Scientist: The target is bacterial 2-C-methyl-D-erythritol 2,4-cyclodiphosphate synthase.

Its sequence is: MIRVGIGYDLHRLKKNCRLIIGGIEINSEFGAYSHSDGDCLLHALVDAMLGAAGLGDIGEYFPDTDERFRNVGSSFFVTKTLDLINKNGFKIINMDATILLERPKLVNYKQIIKKNIANLLNISEHLVNIKAKTNEKIGEIGESLAIASYVVVLLEG

The starting minibinder is: HLELTIDDYLEIMAYRVTVAERIAASDPELYEEYVRLAAFAARGAMEPESELTGAQRRRIRALKRRLRALQ

In silico complex, binder last:
């Protein structure tokens, strides 16, 4: 049976914070400030995987209020979630992602992000797609106050 | 619910120690938070056990050494 999940996450951007997207550090004046490493792409990926499996959302498994997960690398959440969906009899077919970020341009990072995510999920690179868009200078994303990500995941099982 | 294994706690500790080593003097408040949280992960790794494996014991010893060097 084929199942679909969608994930969404948004983080505030602040000066002198690290910008980590898909497990890759991006050279940037602004980065995500959060209780974790601020990787909204990996958080949205976890959310999509759980949704496709019918297992709830990221906050049910990795709540912000749990000291065990404060300032934990988001790759840990991905690998833990992958183990969970595999144990429930699911396999990842593919994923597609859109990163909403006004600055910097991500064109030189998309390939290494794609490779890193494929490695974390133990799937072929061609099953991972990464899109980057600005918000046309509109709103919090367009003013470089926030970064957001949408992820869609397809599972079979 | 989702239970963490000893190896999960050690992975979390390793990440937090690594980030603290990278931050060093550049952000004193964030540095202190990562140091505190690395110590918290170390306690989690030891709490559920009656015995750690030899490999787990060696890894936590190495991570604790790195953590002490930060303090």
């Amino acid at each position: 049976m084929i199942r679909v999940g969608i994930g969404y996450d948004l983080h505030r951007l602040k000066k002198n914070c690290r910008l980590i997207i898909g497990g890759i550090e991006i050279n940037s004046e602004f980065g995500a400030y959060s209780h974790s490493d601020g990787d909204c792409l990996l958080h949205a990926l976890v959310d999509a995987m759980l949704g496709a499996a019918g297992l709830g959302d990221i906050g049910e498994y990795f709540p912000d209020t749990d000291e065990r997960f404060r300032n934990v690398g988001s790759s840990f959440f991905v690998t833990k979630t992958l183990d969970l969906i595999n144990k429930n009899g699911f396999k990842i077919i593919n994923m597609d992602a859109t990163i909403l970020l006004e600055r910097p341009k991500l064109v030189n990072y998309k390939q290494i992000i794609k490779k890193n995510i494929a490695n974390l999920l133990n799937i072929s690179e061609h099953l991972v797609n990464i899109k980057a868009k600005t918000n046309e200078k509109i709103g919090e994303i367009g003013e470089s106050l926030a970064i957001a990500s949408y992820v869609v995941v397809l599972l079979e099982g | 619910h989702l239970e963490l294994t000893i190896d999960d706690y050690l992975e979390i500790m390793a990440y937090r120690v690594t980030v603290a080593e990278r931050i060093a003097a550049s952000d004193p408040e964030l540095y202190e938070e990562y140091v505190r949280l690395a110590a918290f992960a170390a306690r989690g790794a030891m709490e559920p056990e009656s015995e750690l494996t030899g490999a787990q014991r060696r890894r936590i010893r190495a991570l604790k050494r790195r953590l002490r060097a930060l303090q």

Colleague: All structures and binding outcomes here are computed predictions, with no measurements behind them.

Scientist: Would p.Leu2Val/p.Val19Asp bind more weakly than the starting design, or more strongly?

Colleague: Far more weakly, by prediction, so neither mutation stays. The binder's Leu2, in its opening loop, rests against target Phe62 and Lys80, while Val19 on helix 1 grazes target Arg18. The variant has no reliable bound structure. A shorter side chain at position 2 may lose packing, but either mutation could be responsible.

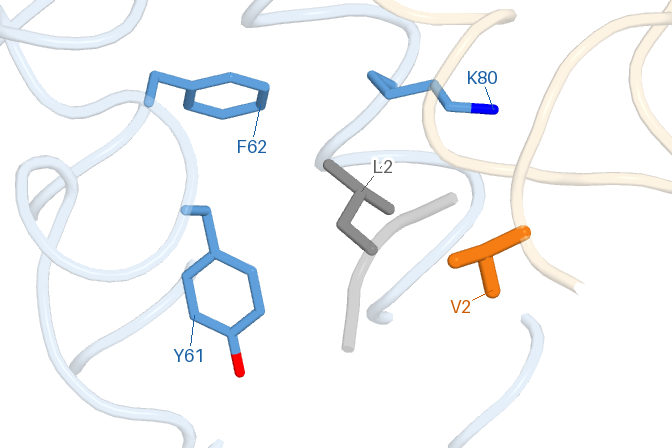
Mutation p.Leu2Val overlaid on the earlier pose, with the old side chain gray, the new one orange, and target Tyr61, Phe62 and Lys80 blue. Each close-up shows one of several predicted models, with close polar atoms joined by dashes; the text follows the consensus of the predictions, so the two can differ.

Scientist: Is p.Asp8Pro/p.Ile12Trp neutral for binding?

Colleague: No, it is predicted to be very detrimental and is dropped. On binder helix 1, Asp8 forms a salt bridge with target Lys80, and Ile12 lies against target Val72 and Phe76. The variant cannot be placed confidently. Proline may disrupt the helix, and tryptophan may be too bulky.

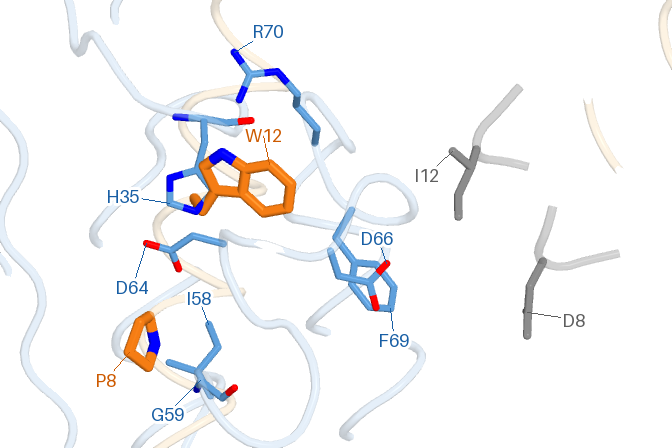
Mutations p.Asp8Pro/p.Ile12Trp overlaid on the earlier pose, with target residues including His35, Phe69 and Arg70.

Scientist: Rate p.Arg16Trp/p.Leu30Thr as a modification.

Colleague: Very harmful, the prediction says, with no dependable pose, so the starting design stays. Binder Arg16 on helix 1 hydrogen-bonds to the backbone of target Arg68 and Arg70, whereas Leu30 on helix 2 only brushes target Asn71. Tryptophan probably cannot reproduce arginine's bonds, though its effect is not isolated.

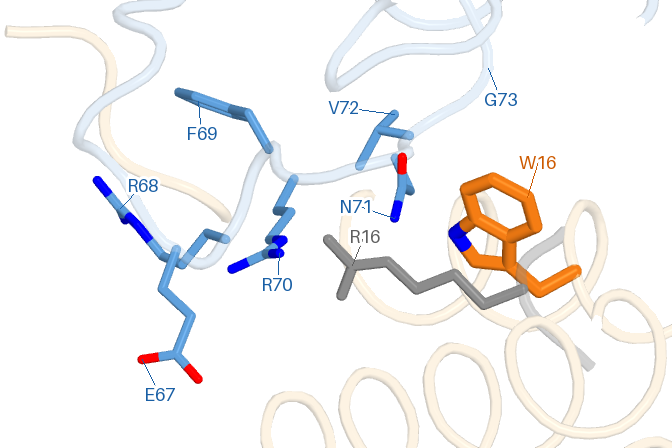
Mutation p.Arg16Trp with the target loop from Glu67 to Gly73.

Scientist: How should p.Val19Glu rank against the starting design?

Colleague: Far above it in predicted binding, and it becomes the current lead. Where valine hardly reaches target Arg18, glutamate forms a salt bridge, suggesting that its length and negative charge suit this spot. Other contacts shift too: binder Tyr15 gains packing against target Asn71, while binder Leu4 loses target Phe76.

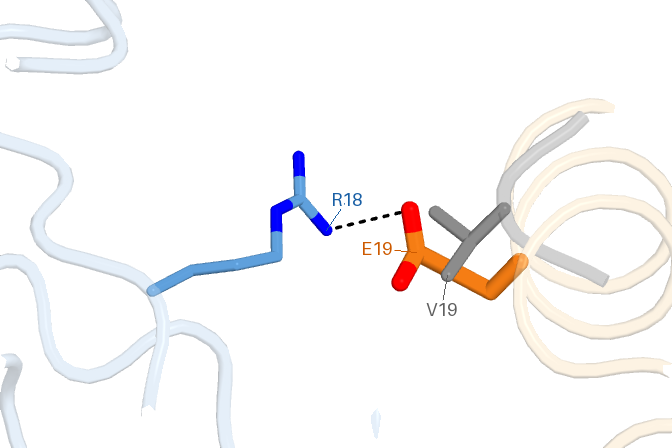
Mutation p.Val19Glu with target Arg18.

Scientist: What does p.Asp8Asn do to affinity?

Colleague: It leaves predicted affinity about the same and is not adopted. Asparagine still touches target Phe76 and replaces the salt bridge to Lys80 with a hydrogen bond, so the charge at binder position 8 appears dispensable.

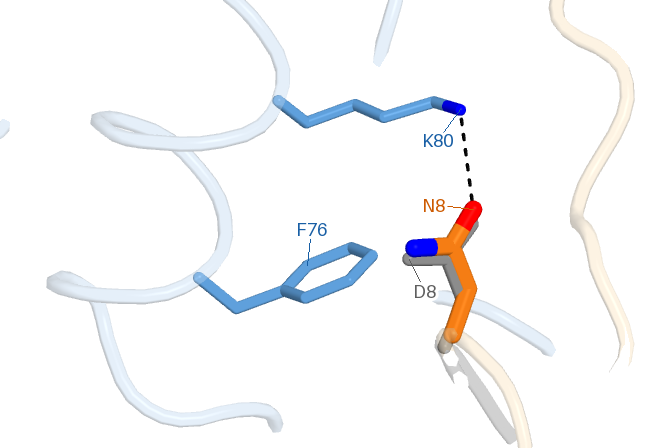
Mutation p.Asp8Asn with target Phe76 and Lys80.

Scientist: True or false: p.Glu19Val/p.Leu52Phe strengthens binding.

Colleague: False; modelled binding gets weaker, and the current lead stands. Returning to valine removes the salt bridge to target Arg18. Binder loop position 52 makes no lasting target contact with either side chain, so the lost bridge is the likelier cause.

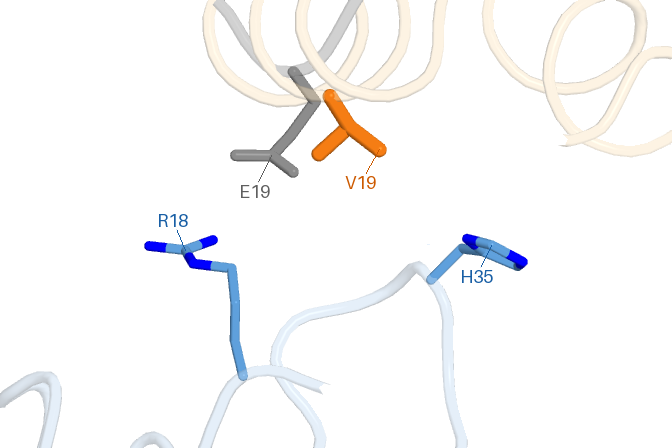
Mutation p.Glu19Val with target Arg18 and His35.

Scientist: Would p.Ile12Glu/p.Glu33Met bind more weakly than the current lead, or more strongly?

Colleague: Much more weakly, by prediction, and it is discarded. No trustworthy pose emerges. Binder position 12 would bring a charge against the target's hydrophobic Val72 and Phe76, while methionine on helix 2 cannot keep Glu33's salt bridge to target Arg70. Both could hurt.

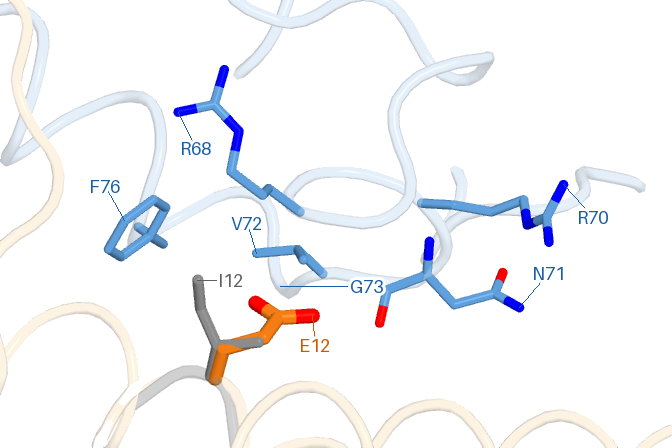
Mutation p.Ile12Glu overlaid on the earlier pose, with target residues including Val72 and Phe76.

Scientist: Is p.His1Lys/p.Leu37Lys a neutral change?

Colleague: Yes, roughly neutral as computed, so the current lead stays. Leu37 on binder helix 2 lies against target Glu67, Arg70 and Asn71. Lysine there makes a salt bridge to Glu67 and a hydrogen bond to Asn71, but binder Glu33 loses its bridge to Arg70, so gains and losses may cancel. The binder's first residue gives up only a faint touch on target Glu60.

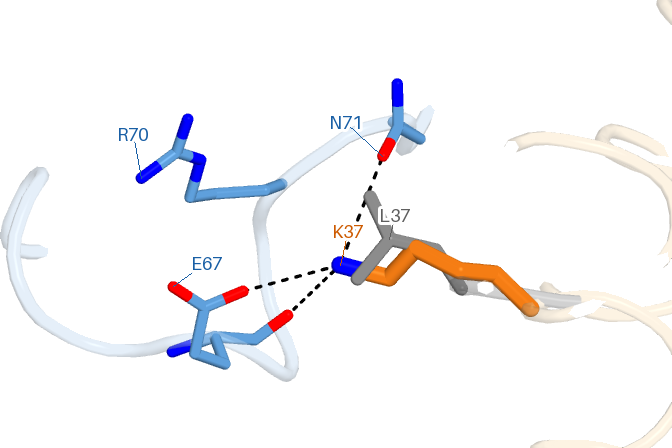
Mutation p.Leu37Lys with target Glu67, Arg70 and Asn71.

Scientist: How do you rate p.Asp8Asn/p.Tyr9Ala?

Colleague: It is expected to be very harmful and is rejected, with no reliable pose. Since p.Asp8Asn alone is neutral, suspicion falls on p.Tyr9Ala, alone or in combination. Tyr9 on binder helix 1 leans against target Arg68, offering a broad surface that alanine lacks.

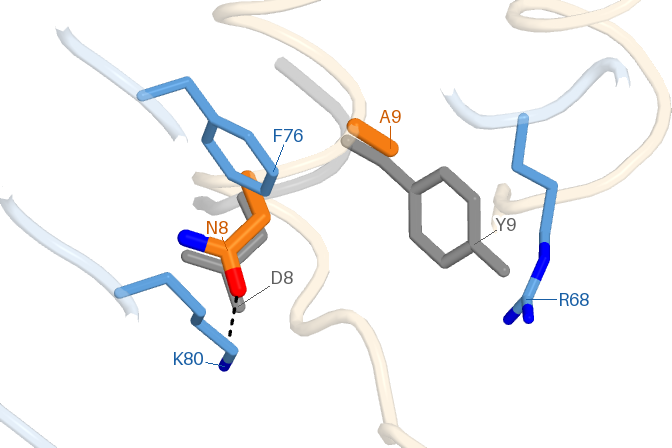
Mutations p.Asp8Asn/p.Tyr9Ala with target Arg68, Phe76 and Lys80.

Scientist: Where does p.Glu11Ser rank against the current lead?

Colleague: About level in predicted binding, so it is not kept. Glu11 on binder helix 1 touches target Phe76, and the shorter serine loses that contact, which apparently contributes little.

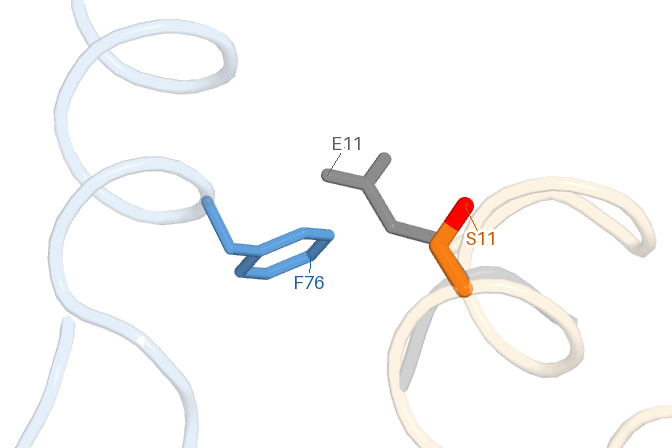
Mutation p.Glu11Ser with target Phe76.

Scientist: What happens to affinity with p.Leu2Ile/p.Leu30Glu?

Colleague: Predicted affinity rises, making this design the current lead. Binder Ile2 keeps leucine's contacts with target Tyr61 and Phe62 and adds Phe69. Glu30 reaches target His35, where leucine has no steady partner, and binder Tyr34 gains a hydrogen bond to the His35 backbone. A snugger fit among the aromatic rings and a wider interface could both help.

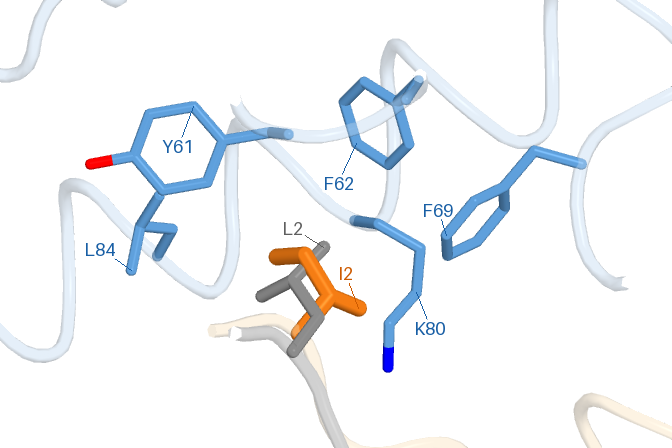
Mutation p.Leu2Ile with target Tyr61, Phe62, Phe69, Lys80 and Leu84.

Scientist: True or false: p.His1Gln/p.Gly44Lys strengthens binding.

Colleague: True, computed binding improves, and both mutations join the current lead. Their own contacts do not explain it: binder Gln1 touches target Tyr61 as histidine does, and position 44 has no stable target contact. Binder Glu30 does gain a hydrogen bond to target Asn71, and replacing glycine might steady helix 2.

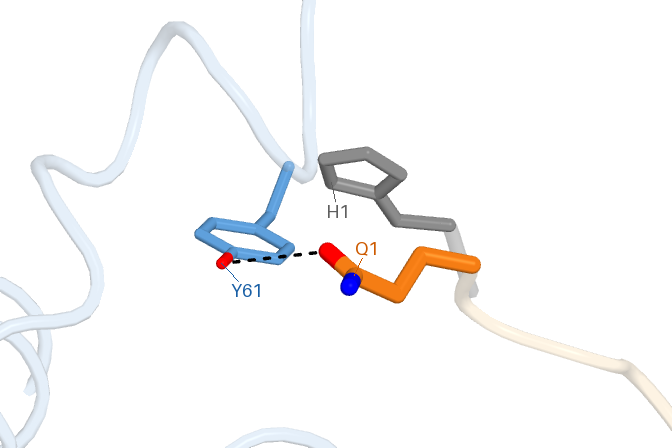
Mutation p.His1Gln with target Tyr61.

Scientist: Would p.Arg16Ile/p.Arg22Glu weaken binding or strengthen it?

Colleague: It is predicted to weaken it greatly and is dropped, with no convincing pose. Isoleucine cannot make binder Arg16's hydrogen bonds, now to the backbone of target Glu67 and Arg70. Arg22 on binder helix 1 sits against target Arg18, so reversing its charge looks attractive, but any benefit fails to rescue the pair.

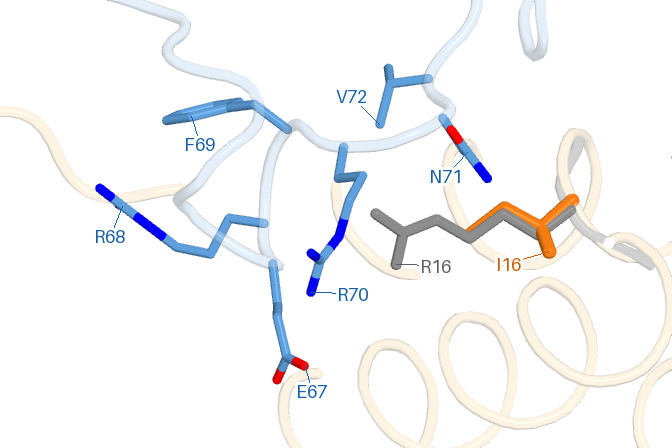
Mutation p.Arg16Ile overlaid on the earlier pose, with target Glu67 through Val72.

Scientist: Is p.Ile60Val neutral for binding?

Colleague: Yes, by prediction, and the current lead is unchanged. Position 60 is on binder helix 3, where neither side chain engages the target.

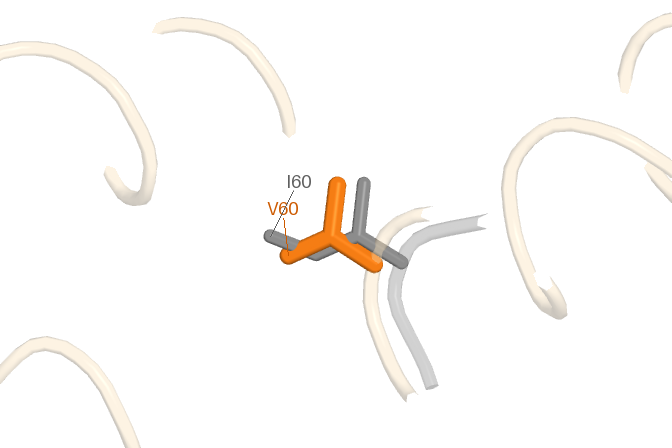
Mutation p.Ile60Val, with no target residue near enough to draw.

Scientist: Rate p.Glu19Gln/p.Tyr34Ser for binding.

Colleague: Harmful, as modelled, so it is left behind. Binder Gln19 holds target Arg18 by a hydrogen bond instead of a salt bridge. Ser34 on helix 2 hydrogen-bonds to target Asn71 but loses tyrosine's packing there and its bond to the His35 backbone. Lost charge, lost reach or both may be the cause.

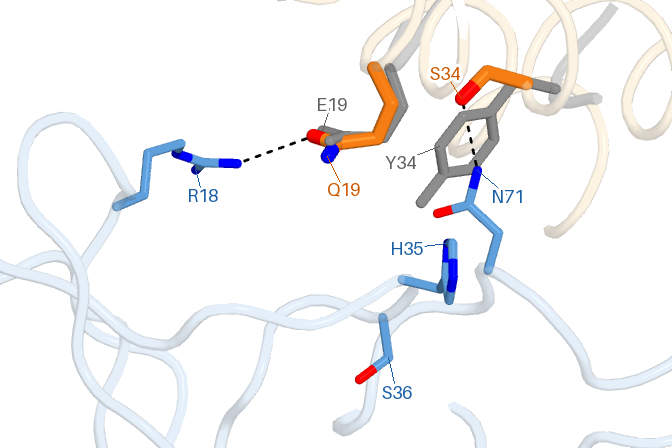
Mutations p.Glu19Gln/p.Tyr34Ser with target Arg18, His35, Ser36 and Asn71.

Scientist: How should p.Glu33His/p.Leu37Asn rank against the current lead?

Colleague: Below it in predicted binding, so neither mutation is kept. Binder His33 loses the salt bridge to target Arg70, and Asn37 trades leucine's packing for a hydrogen bond to target Asn71. Unlike lysine at 37, asparagine supplies no replacement salt bridge, which may explain the difference.

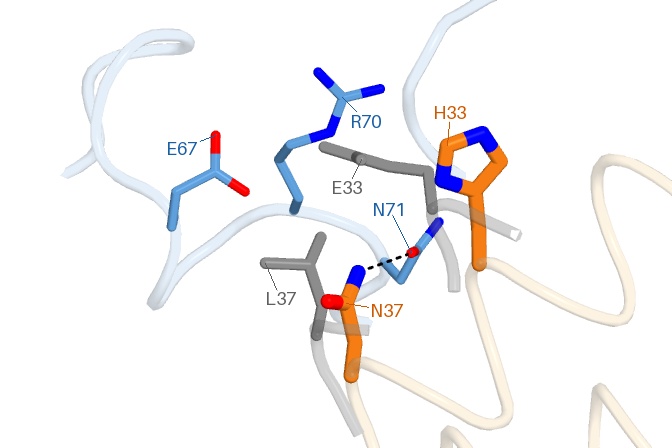
Mutations p.Glu33His/p.Leu37Asn with target Glu67, Arg70 and Asn71.

Scientist: What does p.Glu30Ala/p.Phe40Arg do to affinity?

Colleague: It reduces predicted affinity, and the current lead holds. Binder Ala30 loses the hydrogen bonds to target His35 and Asn71. Further along helix 2, Arg40 exchanges phenylalanine's packing against target Glu67 and Arg68 for a salt bridge to Glu67, which apparently cannot cover the combined losses.

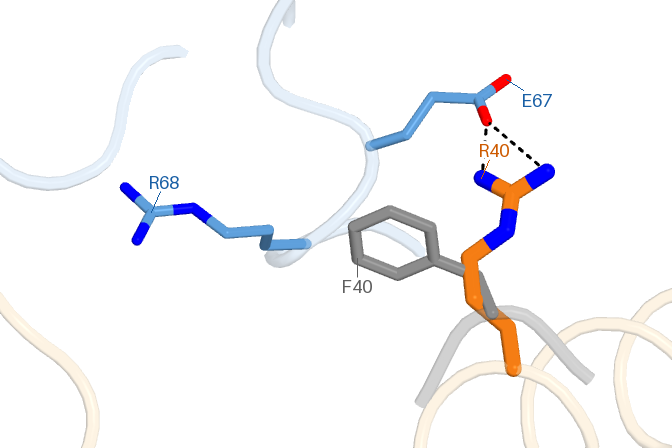
Mutation p.Phe40Arg with target Glu67 and Arg68.

Scientist: Which design is best overall?

Colleague: The one carrying p.His1Gln/p.Leu2Ile/p.Val19Glu/p.Leu30Glu/p.Gly44Lys. It is predicted to bind far better than the start, with a confidently modelled interface.

Its sequence is: QIELTIDDYLEIMAYRVTEAERIAASDPEEYEEYVRLAAFAARKAMEPESELTGAQRRRIRALKRRLRALQ

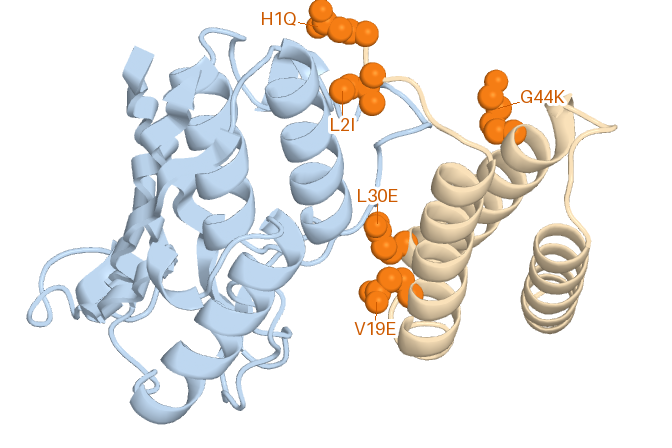
The final complex, with the target pale blue, the binder pale orange and the side chains that differ from the start as orange spheres.

Scientist: What does this target want from a binder?

Colleague: The predictions favor hydrophobic side chains at binder positions 2 and 12, against the target's aromatic residues and Val72. They also favor Tyr9 against target Arg68 and Arg16 bonding to that loop's backbone. The clearest single gain is glutamate at 19, facing target Arg18. On helix 2, they favor Glu30 and Tyr34 near target His35 and Asn71, Glu33 opposite target Arg70, and packing from Leu37 and Phe40, though lysine can serve at 37.

Asparagine at 8, serine at 11 and valine at 60 are tolerated. The predictions argue against proline in helix 1, bulk or charge at 12, shrinking Tyr9 and replacing Arg16. Most of these preferences rest on paired mutations, so the individual contributions remain inferences.